Substitutions in a minibinder against a Micromonosporaceae DUF402 domain-containing protein

Target sequence: MDRVELMLRKYDGRPHRRVTGTLLGDDDHGTWIGTPRGTLVRYSYGWRRLERTRHDAVRLLPRDAWWIAMFTAEPSRSEIYCDVTTPPERTGPSQFTVIDLDIDVMRLRPGSRVVVDDEDEFEHHRRRFNYPDDVVKAAEEAAKTLRTALSDGSEPFATHYRSWLAH

Starting binder, 75 residues: SSSASSSASSPVVRRIVRRKFRRLLGRDPSPAELDAFAAAFPDDPRLAYRQIKDKARDGVLDESSKAFLALVRRR

The two are predicted to dock like this:
């Protein structure tokens, strides 16, 4: 079993949360990580800092895109949950790291309604952490791309993810 | 009303918790869940919102397991 950690950080580099999953493999879309029910999640803040997931999901780490995606099996209300992030980087033999840039784009069950959330949190943090102009531009473009791709059913968001999620 | 909150929590935090549970989980928080989040973030609605989002996204709040509800009620 190929254990892998996904480290999600805030822009100032502080750890935010860590997900311990299984490396499933790579394809043209990127690296796929299995996070089945019981996957360990550690939070570096707040209430109940060590948890286990209650649903089966897989996560996609694209190679040069400014987002990550999570595809969740029924009966989860979330069908697809995308975070706008810096491009995923392999930062160790069994570790990937992203910086969370606040904007989320989701597709929800039932009806596959697409929702964009936390644009106001992005505006707050871009000022507080002084996001460089190229980071701001990339994050805004990623949010626009995700909104379109989730809405029109572009791959891997239409059907391709299902073979990974079924495994 | 003097309805029971197990902590001195902000009405703003409670409103945010209810809204985010409905959006991401399709349900209201239980009284125990509401009290736990309000107690953890009494004066920081932004951080409460962030942790609800992170936990809901990660599937640790999906389906109220007996273990989760028991721990929330113990504080």
């Amino acid at each position: 079993m190929d254990r892998v950690e996904l480290m999600l950080r805030k822009y100032d580099g502080r750890p935010h949360r860590r997900v311990t999953g299984t490396l499933l493999g790579d394809d043209d879309h990127g690296t796929w990580i299995g996070t089945p029910r019981g996957t360990l999640v550690r939070y570096s803040y707040g209430w109940r800092r060590l948890e286990r997931t209650r649903h089966d999901a897989v996560r996609l780490l694209p190679r040069d895109a400014w987002w990550i995606a999570m595809f969740t099996a029924e009966p989860s209300r979330s069908e697809i949950y995308c975070d706008v992030t810096t491009p995923p980087e392999r930062t160790g033999p069994s570790q990937f790291t992203v910086i969370d840039l606040d904007i989320d784009v989701m597709r929800l069950r039932p009806g596959s309604r697409v929702v964009v959330d936390d644009e106001d949190e992005f505006e707050h943090h871009r000022r507080r952490f002084n996001y460089p102009d190229d980071v701001v531009k990339a994050a805004e473009e990623a949010a626009k791309t995700l909104r379109t791709a989730l809405s029109d059913g572009s791959e891997p968001f239409a059907t391709h993810y299902r073979s990974w999620l079924a495994h | 009303s003097s309805s029971a909150s197990s902590s001195a929590s902000s009405p703003v935090v409670r409103r945010i918790v209810r809204r985010k549970f409905r959006r991401l989980l399709g349900r209201d928080p239980s009284p125990a869940e509401l009290d736990a989040f309000a107690a953890a973030f009494p004066d920081d609605p932004r951080l409460a919102y962030r942790q609800i989002k992170d936990k809901a996204r990660d599937g640790v709040l999906d389906e109220s397991s007996k273990a989760f509800l028991a721990l929330v009620r113990r504080r």

The binder's third helix lies between two features of the target: an aromatic stretch of Tyr43, Tyr45 and Trp47, and an acidic patch including Asp83, Asp104 and Asp118. All structures and binding outcomes here are computed; none is measured.

Each mutant is compared with the reference, the best design so far, initially the starting binder. Substituted residues belong to the binder and their partners to the target. Substitutions come in pairs, so explanations are inferences.

The first mutant combines Arg57Tyr and Leu71Ala. Arg57 forms salt bridges with Asp83 and Asp104, while Leu71 rests against Arg48. After these substitutions, predicted affinity is much lower, and no reliable pose emerges. Removing a positive charge from the acidic patch is a plausible cause.

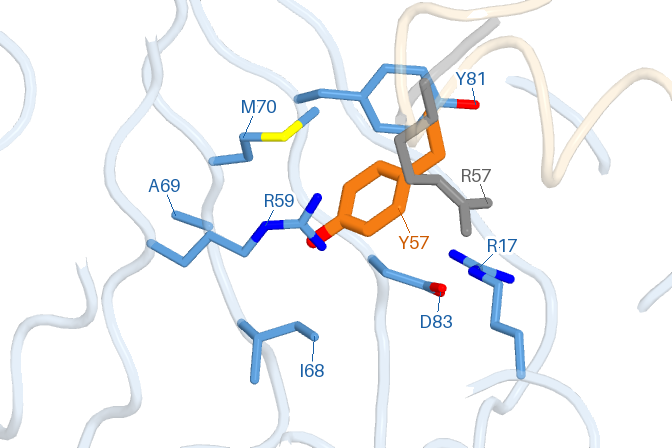
Arg57Tyr near the target's Arg17, Tyr81 and Asp83, with the old side chain gray, the new one orange and target residues blue. These views use one predicted model apiece and draw its polar contacts as dashes; some don't hold up in repeat predictions, and the text doesn't count them.

Glu33Gln and Ala48Val alter helix residues with no stable target contact. Introduce them and what you get is a steep decline in predicted binding, with no dependable pose. Contacts do not explain this, though valine might disturb the third helix.

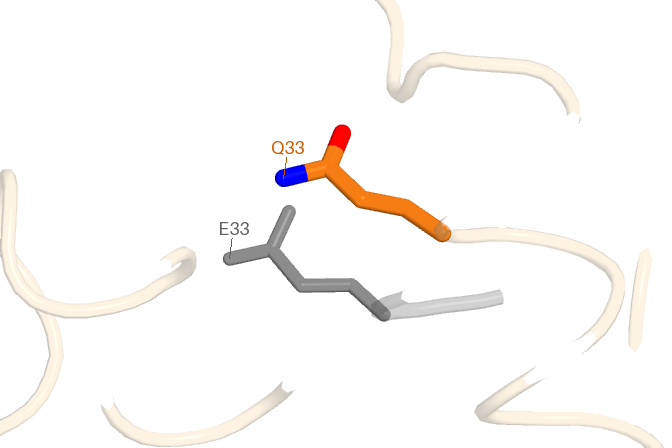
Glu33Gln laid onto the earlier design's pose, with no target residue close enough to draw.

Asp54Phe and Lys55Val change neighbors in the third helix. Asp54 pairs with Arg17 and hydrogen-bonds to His16 and Tyr45; Lys55 pairs with Glu51 and bonds to the backbone of Trp47 and Arg48. The computed verdict is a heavy loss. The model cannot place the binder confidently, probably because neither hydrophobic side chain can make those bonds.

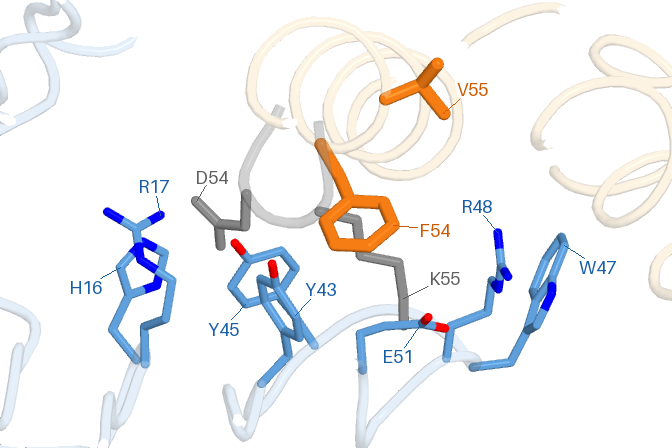
Asp54Phe and Lys55Val among the target's Arg17, Tyr45, Trp47 and Glu51.

Arg23Tyr and Arg57Leu replace arginines paired with Asp117 and with Asp83 and Asp104, respectively. Against the reference, modelled binding is judged worse. Tyr23 lies against Leu108 and Val115, and Leu57 against Met70 and Tyr81. Hydrophobic contact apparently does not repay the lost salt bridges.

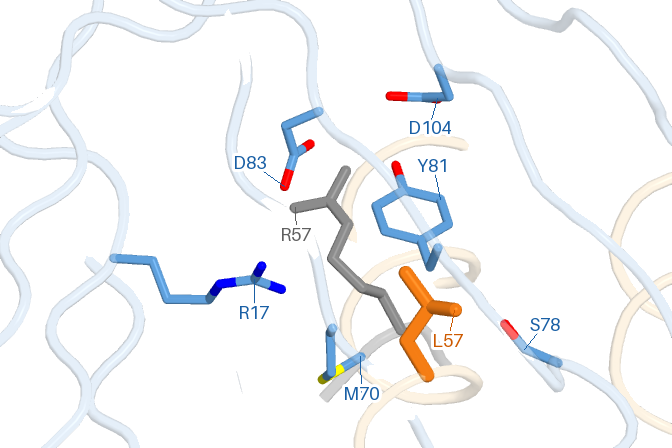
Arg57Leu beside the target's Met70, Tyr81, Asp83 and Asp104.

Lys20Glu reverses a charge paired with Asp117, and Val60Trp enlarges a loop residue touching Glu51 and Thr53. The pair is predicted to be inconsequential, and is not kept. Glu20 has no lasting contact, while Trp60 lies against Arg54 and hydrogen-bonds to Glu51. The binder's Lys53 picks up Asp117, perhaps compensating.

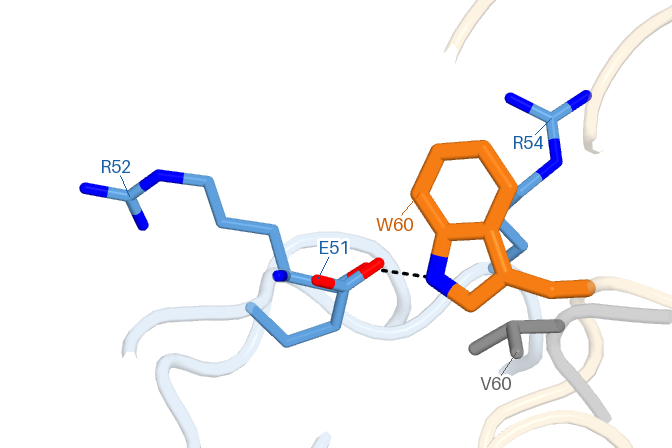
Val60Trp near the target's Glu51, Arg52 and Arg54, with the old binder laid onto the new pose.

Tyr49Phe removes a hydroxyl from a residue hydrogen-bonded to Asp118, while Ser65Tyr enlarges a loop residue with no regular partner. Predicted affinity falls sharply, and no convincing pose remains. The missing hydrogen bond may matter, but so may the added bulk in the loop.

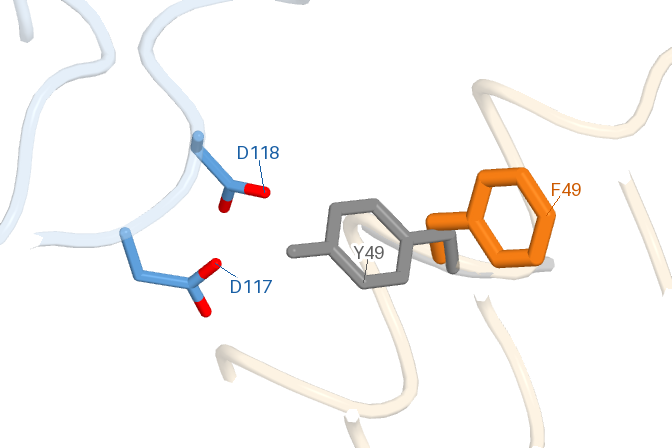
Tyr49Phe beside the target's Asp117 and Asp118.

Next come Ile16Thr and Arg50Gln. Ile16 has no stable contact; Arg50 touches His16 and Tyr45 and pairs with Glu121, but sits near the positive Lys10. Modelled binding improves, and this mutant becomes the reference. Gln50 still touches His16 and keeps the backbone hydrogen bond to Tyr45, while Thr16 stays clear. Relieving repulsion from Lys10 may outweigh the lost salt bridge, though Thr16 could contribute through the fold.

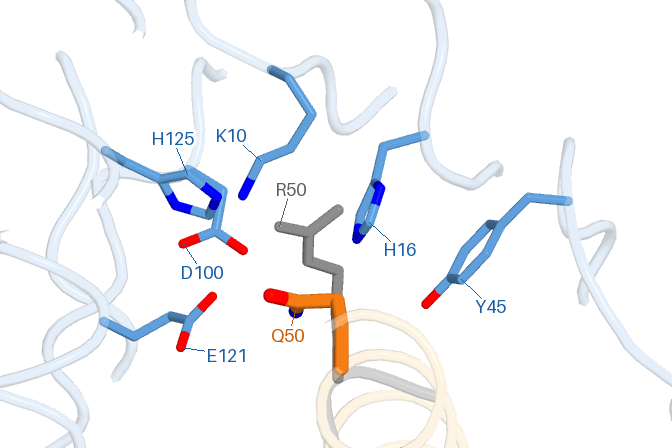
Arg50Gln among the target's Lys10, His16, Tyr45 and Glu121.

Ala40Leu enlarges a residue resting on Trp47, and Ser64Gly trims one without a steady partner. The computed verdict is a loss. Leu40 reaches Gly46 as well as Trp47, but the binder's Phe41 leaves Tyr45. Leucine may crowd this spot, or glycine may loosen the loop.

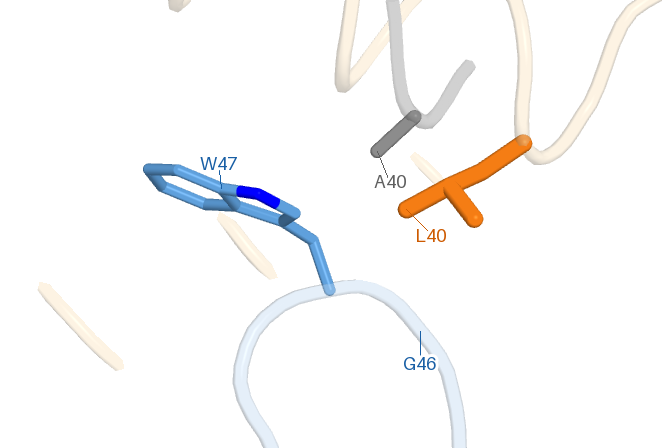
Ala40Leu against the target's Gly46 and Trp47.

Val60Gln and Ser64Arg follow. Val60 touches Glu51 and makes a backbone hydrogen bond to Arg54; Ser64 has no consistent contact. Predicted binding is judged far worse than the reference. Gln60 keeps Glu51 but bonds to the backbone of Arg52 in place of Arg54, and Arg64 finds no partner. These modest changes do not account for so large a drop.

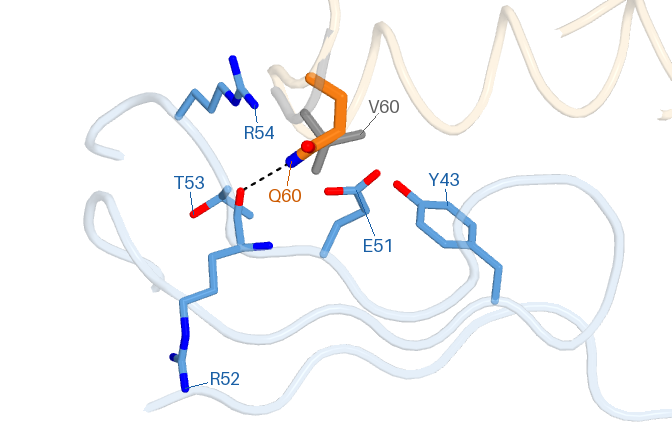
Val60Gln near the target's Glu51, Arg52, Thr53 and Arg54.

Asp58Leu replaces a residue paired with Arg17 and Arg59 and hydrogen-bonded to Tyr43. It comes with Arg75Asp, at a terminus lacking stable contacts. The computed effect is negligible, so the reference stands. Leu58 sits against Val41 and Thr53, and this packing may offset the lost polar bonds.

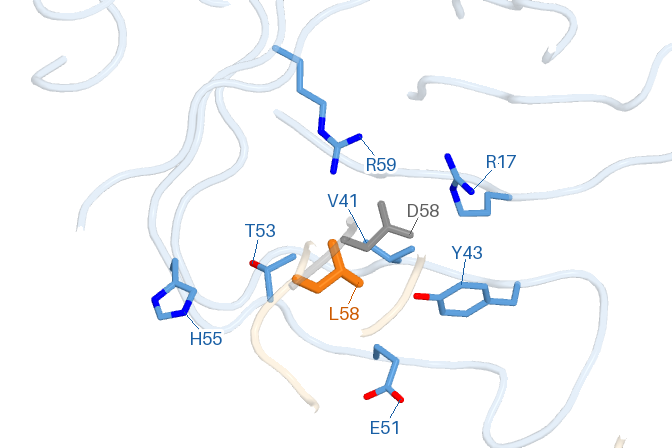
Asp58Leu among the target's Arg17, Val41, Thr53 and Arg59.

Phe41Ile and Tyr49Arg replace two aromatics: Phe41 lies on Tyr45 and Gly46, and Tyr49 touches Glu121 and hydrogen-bonds to Asp118. Afterward, predicted affinity is far lower. Ile41 loses hold of the target, and Arg49 trades Asp118 for salt bridges with Asp120 and Glu121. The binder's Ala36 and Gln51 also stop resting on Trp47, suggesting a weakened grip on the aromatic stretch.

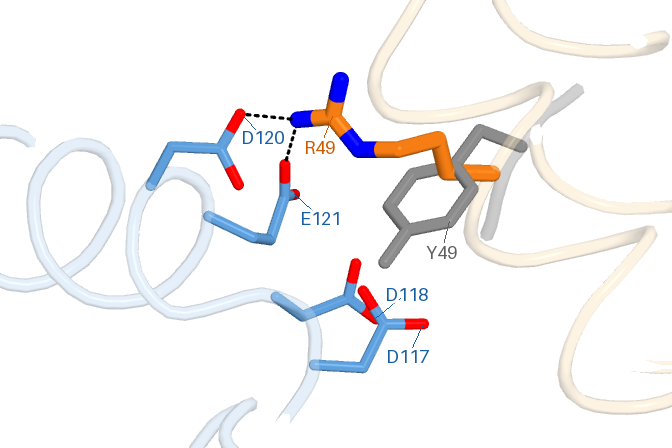
Tyr49Arg near the target's Asp118, Asp120 and Glu121.

Leu24Tyr changes a residue that only grazes Arg77 and Asp117, while Val60Asp puts a charge where valine touches Glu51. Together they bring a decline in modelled binding. Tyr24 hydrogen-bonds to Asp117 and Asp60 pairs with Arg54, but the pose shifts and the binder's Ala36 and Ala40 leave Trp47. The new bonds seem not to cover the lost packing.

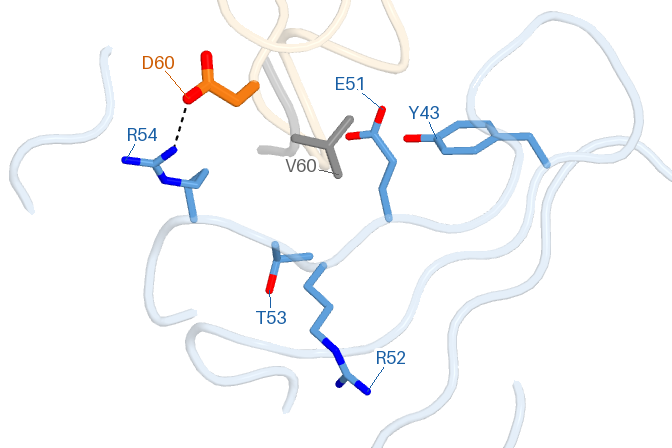
Val60Asp near the target's Glu51, Thr53 and Arg54.

Tyr49Asn and Gln51Val shorten two residues of the third helix. Tyr49 bonds to Asp118, and Gln51 to the backbone of Tyr45 and Trp47. The computed verdict is neutral, leaving the reference unchanged. Val51 retains only packing against Trp47. Asn49 preserves the Asp118 hydrogen bond, unlike phenylalanine or arginine, so that bond may matter more than the ring.

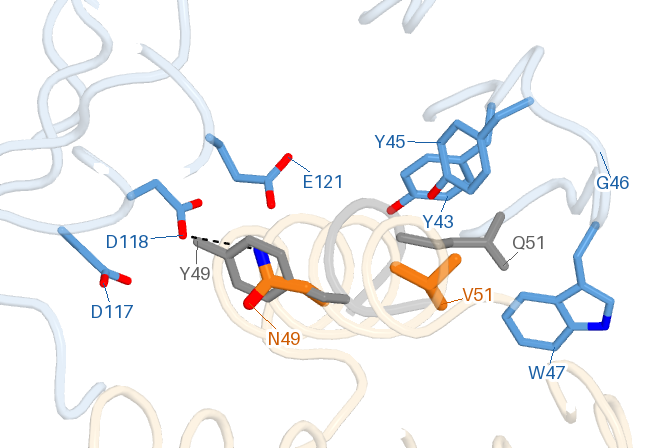
Gln51Val and Tyr49Asn near the target's Tyr45, Trp47 and Asp118.

Leu24Lys and Leu47Tyr replace one leucine brushing Arg77 and Asp117 and another resting on Tyr45. Predicted binding is judged roughly equivalent, and neither is kept. Lys24 pairs with Asp104, Asp117 and Asp118, and Tyr47 meets Pro15. The extra salt bridges may add little because the binder's Lys53 already serves that patch.

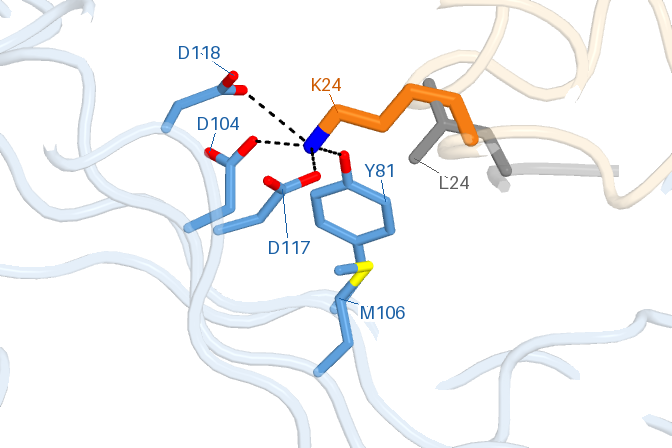
Leu24Lys facing the target's Tyr81, Asp104, Asp117 and Asp118.

Arg46Ala removes a side chain that pairs with Glu121 and touches His124, while Lys53Arg modifies one paired with Asp104 and Asp118. The model finds the pair inconsequential, so the reference holds. Ala46 loses contact; Arg53 pairs with Asp102 and Asp118 but approaches Lys10. Position 53 seems to accept either positive residue, and the Glu121 salt bridge looks dispensable.

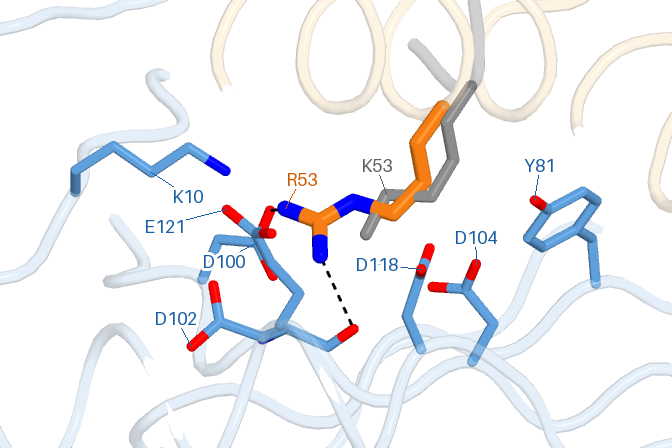
Lys53Arg among the target's Lys10, Asp102, Asp104 and Asp118.

Lys20Gln neutralizes a residue now paired with Asp118, and Asp35Glu lengthens one with no stable contact. Predicted affinity is higher, and this mutant becomes the reference. Neither new side chain holds the target, but the pose shifts: the binder's Lys53 gains Asp117, its Asp62 pairs with Arg54, and its Gln50 meets Lys10. The benefit is probably indirect and cannot be assigned to either substitution.

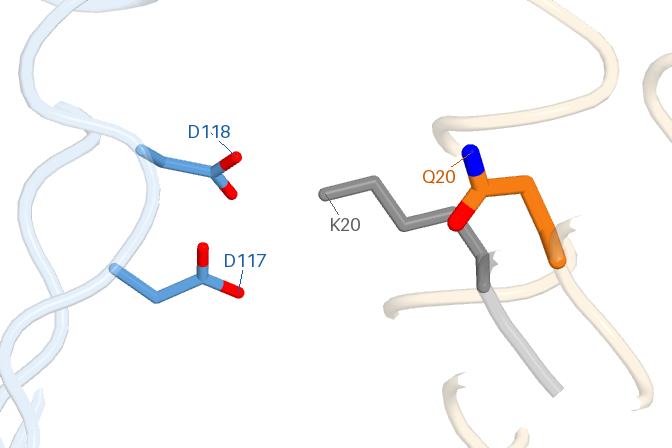
Lys20Gln near the target's Asp117 and Asp118.

Phe41Leu removes the ring lying on Tyr45 and Gly46, and Leu69Ala shortens a residue without a steady partner. The result is a large decline in modelled binding. Leu41 only skims Gly46, and Ala69 finds no partner. As with isoleucine, an aliphatic side chain seems unable to replace the flat ring, though Leu69 may also support the fold.

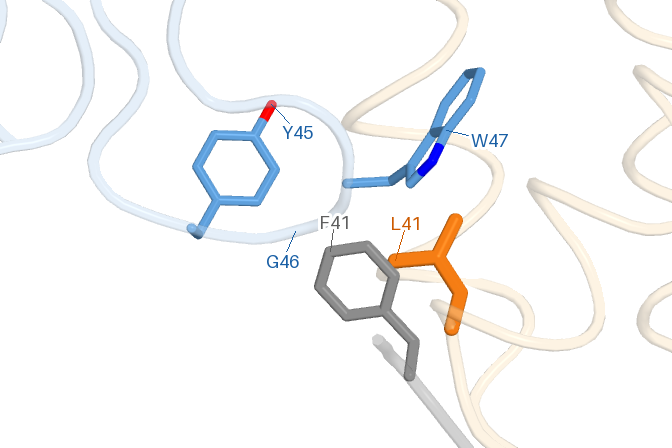
Phe41Leu beside the target's Tyr45, Gly46 and Trp47.

Val60Ala shrinks a residue now nestled against Val41, Glu51, Arg52 and Thr53, while Ala67Phe enlarges one that grazes Arg77. The computed verdict is a loss. Ala60 packs only against Glu51, and Phe67 has no lasting contact. The pose shifts, and the binder's Tyr49 bonds to Asp117 instead of Asp118. Alanine may be too small to seat this loop.

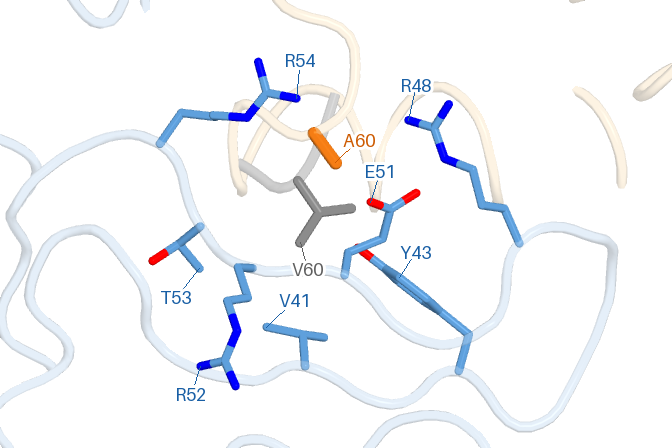
Val60Ala among the target's Val41, Glu51, Arg52 and Thr53.

The best design carries Ile16Thr, Lys20Gln, Asp35Glu and Arg50Gln. It is predicted to bind far better than the starting binder, with a confidently modelled interface.

Final sequence: SSSASSSASSPVVRRTVRRQFRRLLGRDPSPAELEAFAAAFPDDPRLAYQQIKDKARDGVLDESSKAFLALVRRR

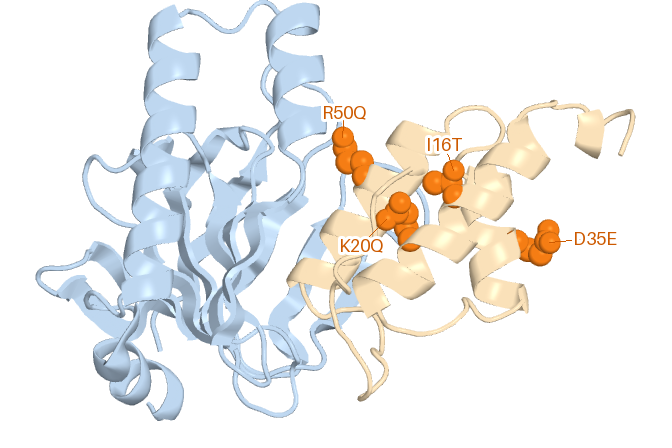
The final complex, with the target pale blue, the binder pale orange and side chains that differ from the start as orange spheres.

The predictions favor a binder whose third helix matches the target's charges, although no substitution was tested alone. That means arginine at 57 for the target's Asp83, Asp100 and Asp104, lysine or arginine at 53 for its Asp118, and Asp54 and Lys55 facing its Arg17 and Glu51. Position 49 appears to need a side chain that hydrogen-bonds to the target's Asp118. Neutral glutamine is favored at 20 and, beside the target's Lys10, at 50.

Against the target's Tyr45, Gly46 and Trp47, the predictions favor phenylalanine at binder position 41 and a small residue at 40. Valine suits 60, where tryptophan is tolerated but glutamine, aspartate and alanine all appear in poorer mutants. Positions 46, 51 and 58 look more forgiving. The models argue against hydrophobic replacements at 57 or at 54 and 55 together, aliphatic residues at 41, and adding salt bridges at the expense of packing on the target's Trp47. Even positions without target contacts, such as 33 and 48, deserve caution.